A helical surface that mixes oily and charged side chains poses a double problem: a binder must cover the hydrocarbon without stranding the nearby charges away from water. The target here, an ANTAR domain-containing protein from Nitrospirota, has such a surface, and the binder is an antibody Fv. Every structure and binding effect described is computed; nothing has been measured.

Target: MKHELADEEKRMRKLRMVVDLTQAILLQADLTMREAFDLIKEARETALNLFPGKGDVFDLVYAPRFKRIISERFVIVGGRRDS

Starting design: VH: QVQLQQSDAELVKPGASVKISCKASGYASLSPSNHWAKQKPEQGLEWIGYINYYNGNTKYNEKFKGKATLTADKSSSTAYMQLNSLTSEDSAVYFCKRFPLFHWGQGTTLTVSS VL: DIQMTQSPASLSVSVGETVTITCRASENIRKLLAWYQQKQGKSPQLLVYAADNLADGVPSRFSGSGSGTQYSLKINSLQSEDFGSYYCQHLSYSSMTFGGGTRLEIK

Predicted complex (target, then binder):
């Protein structure tokens, strides 16, 4: 009904904020890989709490964005990590 | 409607311990992380640490290690902060807040008086 | 550790004036900054997240701006309900640092 649609719109706005904030935090220079994965997991848990049963939507739509950031920032090959 | 409800104000003697609670409802119960902050009169906000309900992970501001202990009860959506070995320096308002959603509790005033 | 320097510490203004509060970070924080309003005896309330995104329900007379190390909160046409304290906060997963606050008082 009308109340359900208004509540869904509010939950969507909260989800957008969570996703945008998660992306911004993942780009921080001092974030460790463990912290980055924990943050993504927390974002996913929040999304599932806002929209129960929609884990596949989160994994399809938002997770690739976060995985790309992780791969660009944290994948180190060929030796020692010095920075 | 109140989405983060903290326990009532406390008046305690030096050396005692206190356990402050923060119960979530509504949208606040949907955030997995609970943070705590301290605010002394006429002073700013100081971050104490956080606990994640679902995995139990904690992180503390170094200043509060040994002073504060964070626990949570997932089934009741309630976070707890225990403060030990209280002194007058611990007198403050303590807030809980959720992350990544930005809900705040109403604050719990702690007064440590001889 | 990142330090957040907020200015001014206090400001006395009249209703209808425009106010700008600033927050400087000790290093580039990439717009990871929130602004809060705190009324006397109440908890902080989110005004702005990620430097320039207005939170739900916040009047449009509030706006945030900045990048790098310099950030501002602007309040256009101040209303009587806008008096109180304002805090910036660095939005970090691993630590959260607040500015020292700005008390906004009626002139």
């Amino acid at each position: 009904m009308k109340h359900e649609l208004a509540d869904e719109e509010k939950r969507m706005r909260k989800l957008r904020m969570v996703v945008d904030l998660t992306q911004a935090i993942l780009l921080q220079a001092d974030l460790t890989m463990r912290e980055a994965f924990d943050l993504i997991k927390e974002a996913r848990e929040t999304a599932l709490n806002l929209f129960p049963g929609k884990g596949d939507v989160f994994d399809l739509v938002y997770a690739p964005r976060f995985k790309r950031i992780i791969s660009e920032r944290f994948v180190i090959v060929g030796g020692r990590r010095d920075s | 409607q109140v989405q983060l409800q903290q326990s009532d104000a406390e008046l305690v003697k030096p050396g005692a311990s206190v356990k402050i609670s923060c119960k979530a409802s509504g949208y606040a119960s949907l955030s997995p992380s609970n943070h705590w902050a301290k605010q002394k009169p006429e002073q700013g906000l100081e971050w104490i640490g956080y606990i994640n309900y679902y995995n139990g992970n904690t992180k503390y501001n170094e200043k509060f290690k040994g002073k504060a202990t964070l626990t949570a009860d997932k089934s009741s959506s309630t976070a707890y902060m225990q403060l030990n070995s209280l002194t007058s320096e611990d007198s403050a308002v303590y807030f809980c807040k959720r992350f990544p959603l930005f809900h705040w509790g109403q604050g719990t005033t702690l007064t440590v008086s001889s | 550790d990142i330090q957040m320097t907020q200015s001014p510490a206090s400001l006395s203004v009249s209703v209808g004036e425009t106010v700008t509060i600033t927050c400087r970070a000790s290093e580039n924080i990439r717009k990871l900054l929130a602004w809060y309003q705190q009324k006397q005896g109440k908890s902080p309330q989110l005004l702005v997240y990620a430097a320039d995104n207005l939170a739900d329900g916040v009047p449009s007379r509030f706006s945030g701006s900045g990048s790098g190390t310099q950030y501002s909160l602007k309040i256009n046409s101040l209303q009587s309900e806008d008096f109180g304290s304002y805090y910036c906060q660095h939005l970090s997963y691993s630590s959260m640092t607040f500015g020292g606050g700005t008390r906004l008082e009626i002139k």

The prefixes H: and L: mark the binder's heavy and light chains, each numbered sequentially, and unprefixed residues are the target's. Initially, CDR-H3 lies against M17, V18, L21 and I25, while H:S33, H:N52 and L:Y93 hydrogen-bond to E42. Each variant is compared with its parent, the best design so far.

The first variant swaps H to G at position H:103 and L to T at position L:91. The histidine grazes K14, and the leucine L21, I25 and Q28. Binding is predicted to be much weaker, and no reliable complex emerges. These residues may support their loops more than they grip the target.

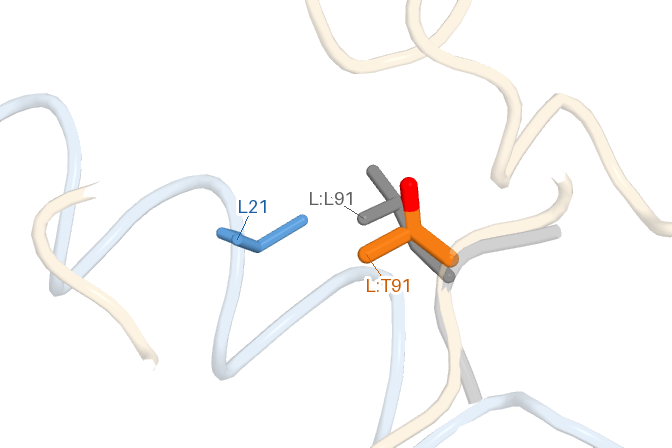
L to T at position L:91 near L21, with the old side chain gray, the new one orange and target residues blue. Dashes in these pictures mark polar contacts in a single prediction; the text follows the consensus of the predictions, so the two can differ.

Next, H to R at position H:103, beside K14, accompanies L to M at position L:32, where CDR-L1 rests on A24, I25 and Q28. This variant is expected to be a far weaker binder. Its placement is too uncertain for contacts to explain why.

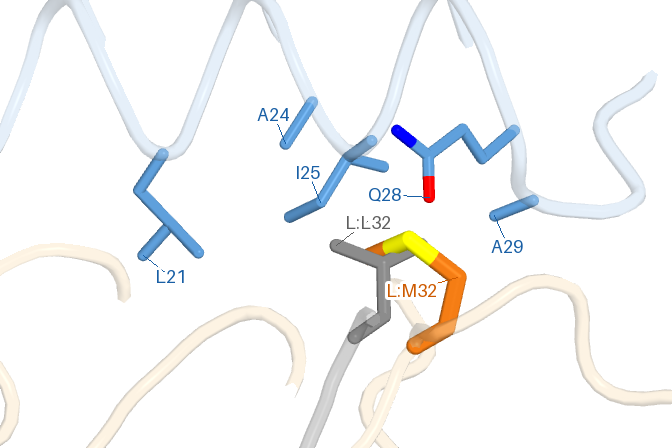
L to M at position L:32, with A24, I25 and Q28.

Three swaps come together: A to T at position H:28, P to F at position H:100 and S to K at position L:92. The alanine has no lasting contact, the proline meets V18 and T46, and the serine brushes Q28. The variant is predicted to bind more tightly and becomes the parent. H:F100 keeps the proline's partners and adds L21, L39, E42 and A43, whereas H:T28 only skims N49, and L:K92 skims D30. The ring plausibly fills a hollow between helices, offsetting lost hydrogen bonds to E42 and the L27 backbone, though its effect is not isolated.

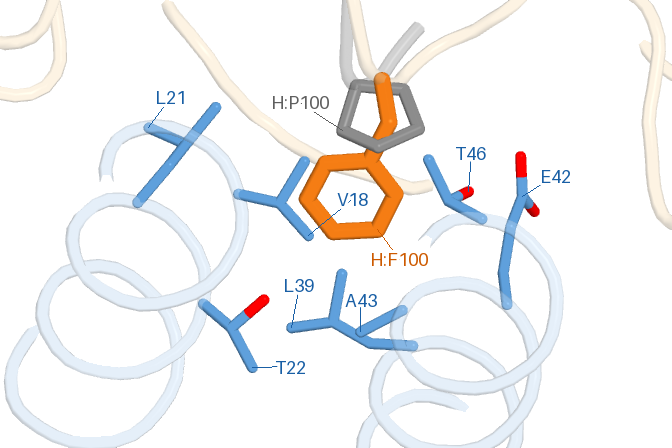
P to F at position H:100, among V18, L21, L39, E42, A43 and T46.

On this parent, N to H at position H:52, lightly touching D38, joins R to M at position L:30, which leans on Q28. Predicted affinity is about the same, so the parent stays. The histidine settles against D38 and methionine still meets Q28, suggesting that the Q28 contact needs no charge.

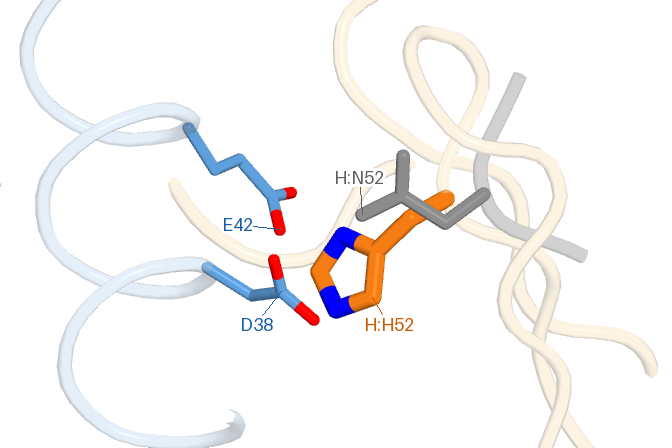
N to H at position H:52, near D38 and E42.

Another variant combines L to H at position H:30, at the edge of E45, with F to R at position H:100, amid V18, L21 and L39. The pair is expected to reduce affinity sharply. H:H30 remains peripheral. H:R100 hydrogen-bonds to T22 and the L39 backbone and forms a salt bridge with E42, but gives up V18, A43 and T46. Those bonds probably cannot repay the cost of pulling a charge out of water.

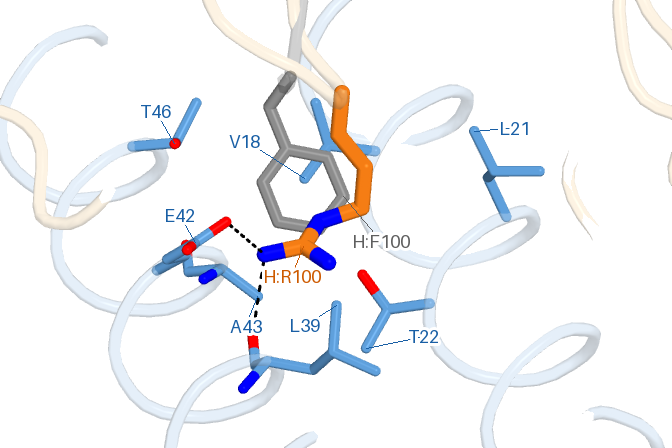
F to R at position H:100, with T22, L39 and E42.

The same ring between the helices changes from F to Y at position H:100, alongside N to E at position H:57, a hydrogen-bond partner of D38. The result is predicted to bind more weakly. Tyrosine bonds to T22 but leaves T46, glutamate trades D38 for a salt bridge with R34, and L:Y93 loses its bond to E42. Accommodating the hydroxyl may shift the interface, though the glutamate could also be responsible.

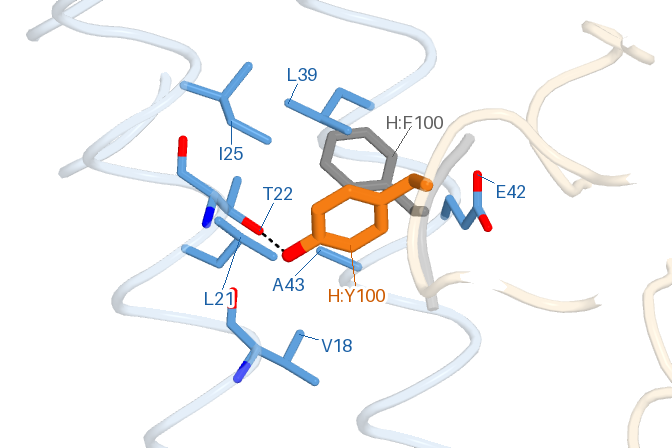
F to Y at position H:100 near L21, T22 and L39, with the parent laid onto the new pose.

In the light chain come L to G at position L:32, Y to P at position L:49 and Y to K at position L:93. The old residues cover, respectively, the patch around I25, M17, and the stretch of D38, L39 and E42. A much weaker binder is expected, with no dependable docking geometry. Glycine removes a side chain and proline may distort the framework, so lysine cannot be judged separately.

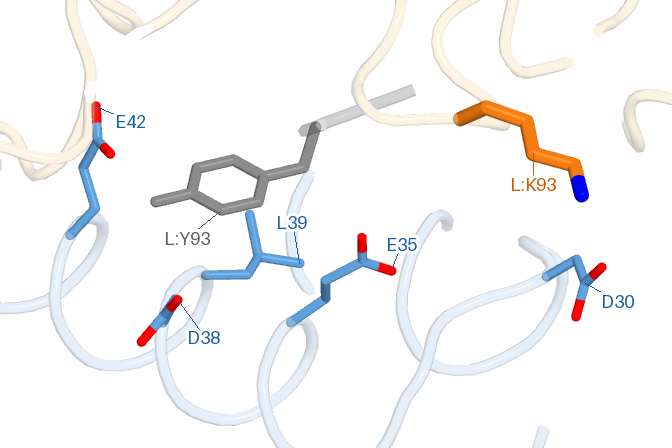
Y to K at position L:93 near D30, D38 and E42, with the variant laid onto the parent's pose.

Phenylalanine enters three times: S to F at position H:33, L to F at position L:32 and Y to F at position L:93. Both old hydroxyls bond to E42, while the leucine touches A24, I25, Q28 and A29. These swaps are expected to reduce affinity. All three rings make contact, but L:F32 misses A29 and both hydroxyl bonds vanish. A backbone bond from H:F33 may be insufficient compensation for the E42 carboxylate.

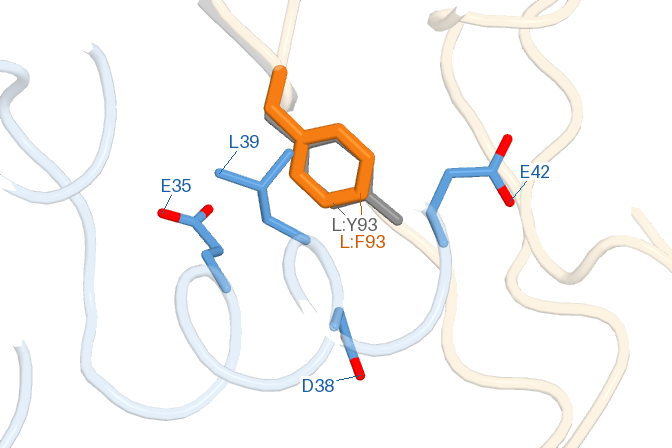
Y to F at position L:93, with D38, L39 and E42.

The next swaps are L to Y at position H:101, D to N at position L:56 and Y to M at position L:93. The leucine contacts K14, V18 and T46, the aspartate pairs with R13, and the tyrosine bonds to E42. Weaker binding is predicted. H:Y101 reaches L50 and the T46 backbone but leaves V18, L:N56 holds R13 by only a hydrogen bond, and L:M93 turns toward A29 and L31. The lost salt bridge and E42 bond may outweigh the added packing.

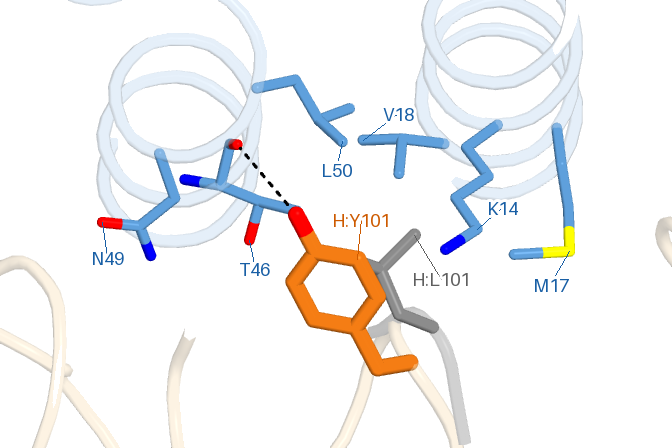
L to Y at position H:101, with K14, V18, T46 and L50.

R to T at position L:30, against Q28, is paired with Y to K at position L:49, against M17. This variant is expected to be a weaker binder. Threonine adds a hydrogen bond to Q28 and lysine still meets M17, but H:F102 disengages from M17 and L21. A charge may sit poorly beside this oily cluster.

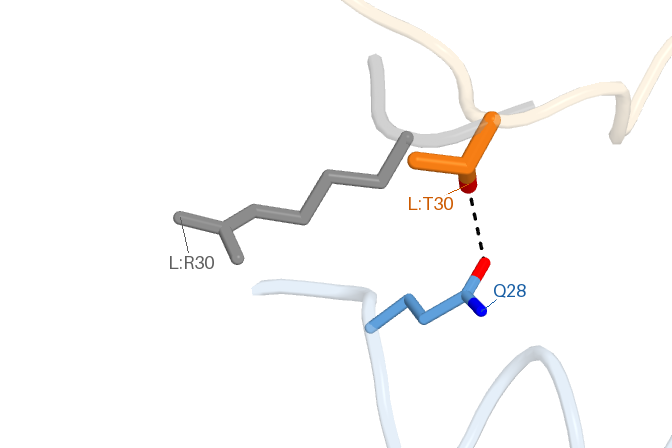
R to T at position L:30, beside Q28.

F to N at position H:99 replaces a ring lying on L21, I25 and L39. With it come L to V at position L:32, over the I25 patch, and Y to Q at position L:93, beside E42. Predicted affinity falls steeply. Asparagine merely grazes E42, valine retains only Q28, and glutamine finds no stable partner. Uncovering the hydrophobic surface around I25 is a likely cause.

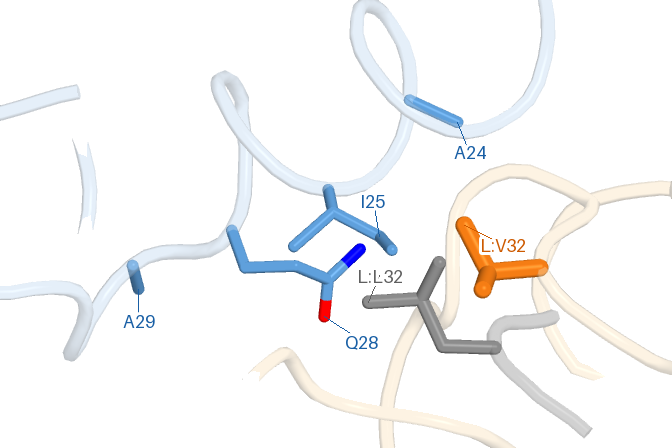
L to V at position L:32, with A24, I25, Q28 and A29.

Two rings now change: F to H at position H:100, between the helices, and Y to N at position L:93, on D38, L39 and E42. The variant is predicted to bind about as tightly as the parent, which is retained. Histidine loses L21 and T46 but bonds to T22. L:N93 moves to D30, where L:K92 gains a salt bridge and a backbone hydrogen bond. Gains and losses may cancel, and histidine, unlike arginine, can readily stay uncharged.

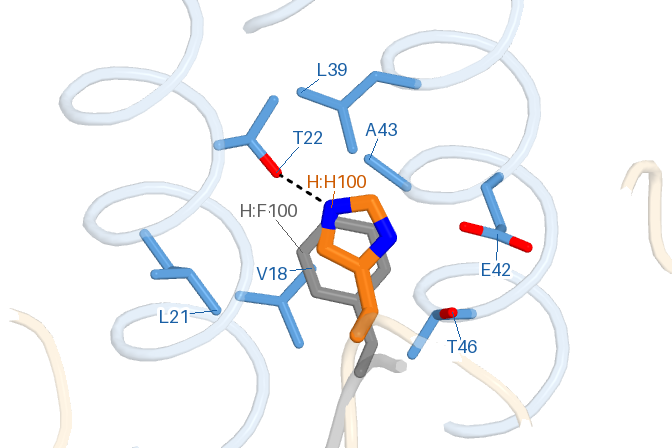
F to H at position H:100, with V18, T22, L39 and A43.

N to H at position H:52, at the fringe of D38, returns with Y to R at position L:93, again removing the ring from D38, L39 and E42. The combination is expected to enhance affinity, and both swaps are carried forward. H:H52 rests on D38, while L:R93 and L:K92 both form salt bridges with D30, and L:K92 also bonds to it backbone to backbone. This positive pair plausibly outweighs repulsion from nearby L:E27. The histidine's earlier appearance in a neutral variant points toward the arginine, without proving its role.

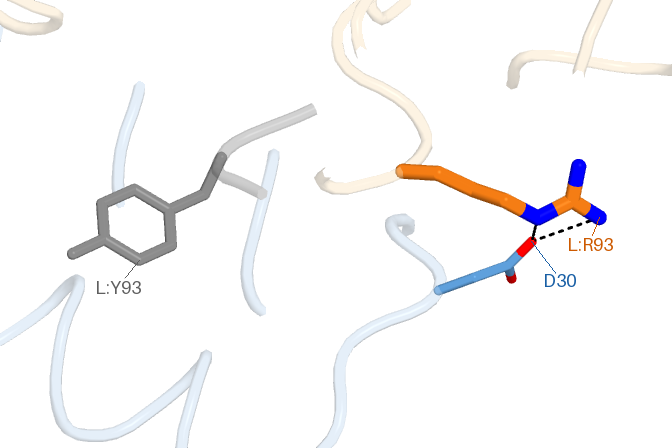
Y to R at position L:93 beside D30, with the previous parent laid onto the new pose.

From the new parent, Y to R at position H:54, which lies along K41, accompanies L to F at position L:32, on the I25 patch. The variant is predicted to bind far more weakly and yields no trustworthy complex. Repulsion from K41 and crowding by the ring are possible, but no contacts confirm either.

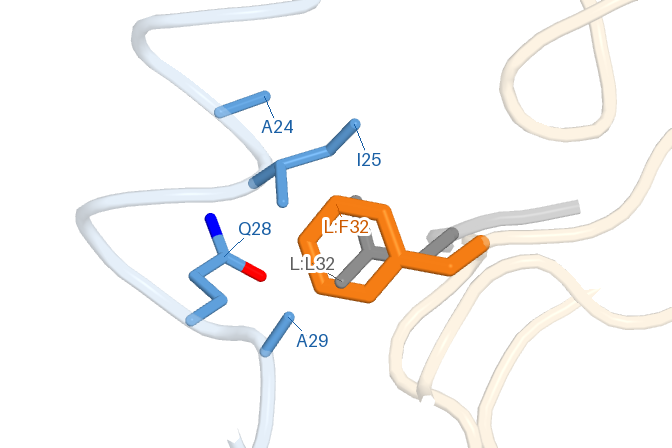
L to F at position L:32, with A24, I25, Q28 and A29.

Three aromatics become aliphatic: Y to L at position H:27, F to V at position H:102 and Y to I at position L:49. The first bonds to N49 through its backbone, the second covers M17 and L21, and the third touches M17. Little change in affinity is expected, and the parent stands. Valine loses contact, but isoleucine spans M17 and L21, and H:T28 takes over bonding to N49. Neighbors appear to substitute for one another.

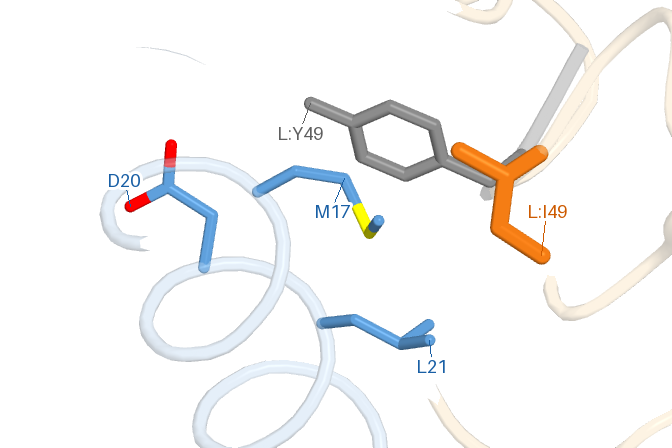
Y to I at position L:49, with M17, D20 and L21.

H to N at position H:52, against D38, is combined with K to N at position L:92, which touches Q28 and pairs with D30. These swaps are expected to reduce affinity greatly. Neither asparagine holds the target, L:R93 leaves D30 for E42, and L:S94 loses its bond to E35. The lysine may anchor CDR-L3, although losing the histidine could contribute.

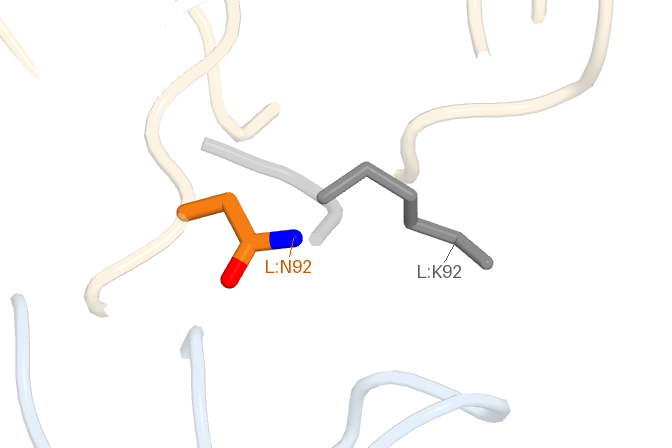
K to N at position L:92, with the parent laid onto the new pose and no target residue close enough to draw.

P to R at position H:32, N to T at position H:57 and R to Y at position H:98 arrive together. The proline meets E42 and E45, the asparagine bonds to R34 and D38, and the old arginine skims N49. Predicted binding is essentially unchanged, so the swaps are not kept. H:R32 adds a bond to the E45 backbone, H:T57 keeps only R34, and H:Y98 brushes E42, apparently an even trade.

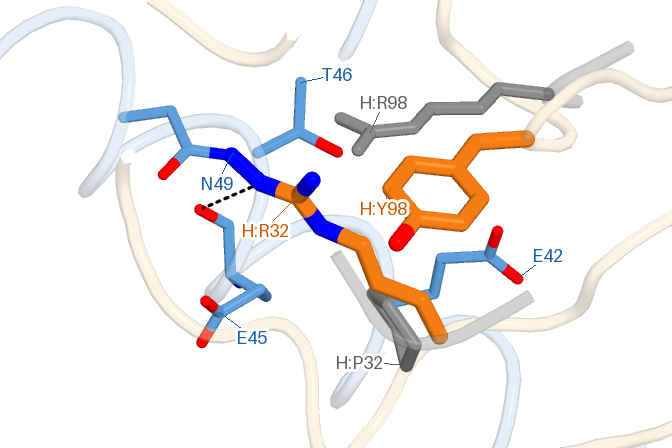
P to R at position H:32 and R to Y at position H:98, with E42, E45 and N49.

The best design overall carries H:T28, H:H52, H:F100, L:K92 and L:R93. It is predicted to bind much more tightly than the start, through a confidently modelled interface.

Final design: VH: QVQLQQSDAELVKPGASVKISCKASGYTSLSPSNHWAKQKPEQGLEWIGYIHYYNGNTKYNEKFKGKATLTADKSSSTAYMQLNSLTSEDSAVYFCKRFFLFHWGQGTTLTVSS VL: DIQMTQSPASLSVSVGETVTITCRASENIRKLLAWYQQKQGKSPQLLVYAADNLADGVPSRFSGSGSGTQYSLKINSLQSEDFGSYYCQHLKRSSMTFGGGTRLEIK

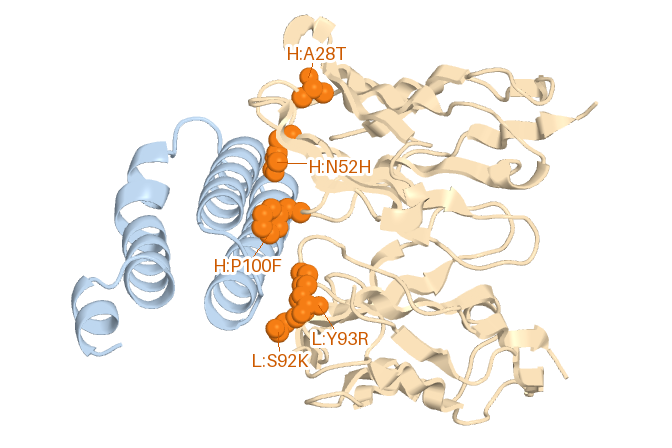
The final complex, with the target pale blue, the binder pale orange and side chains that differ from the start as orange spheres.

Because the swaps always come in groups, the preferences of individual positions remain inferences. At the center, the predictions favor uncharged rings at H:99 and H:100 and leucines at H:101 and L:32, covering V18, L21, I25 and L39. M17 seems to need nonpolar cover, which H:102 and L:49 can supply in more than one way. At the rim, they favor positive side chains at L:92 and L:93 facing D30, a small hydrogen-bond donor at H:33 for E42, polar CDR-H2 residues around D38, and an acid at L:56 for R13. They disfavor a charge at H:100, replacing the leucine at L:32, and stripping E42 of its hydroxyl partners. Even lightly contacting residues such as H:H103 call for caution, and a new hydrogen bond does not by itself promise tighter predicted binding.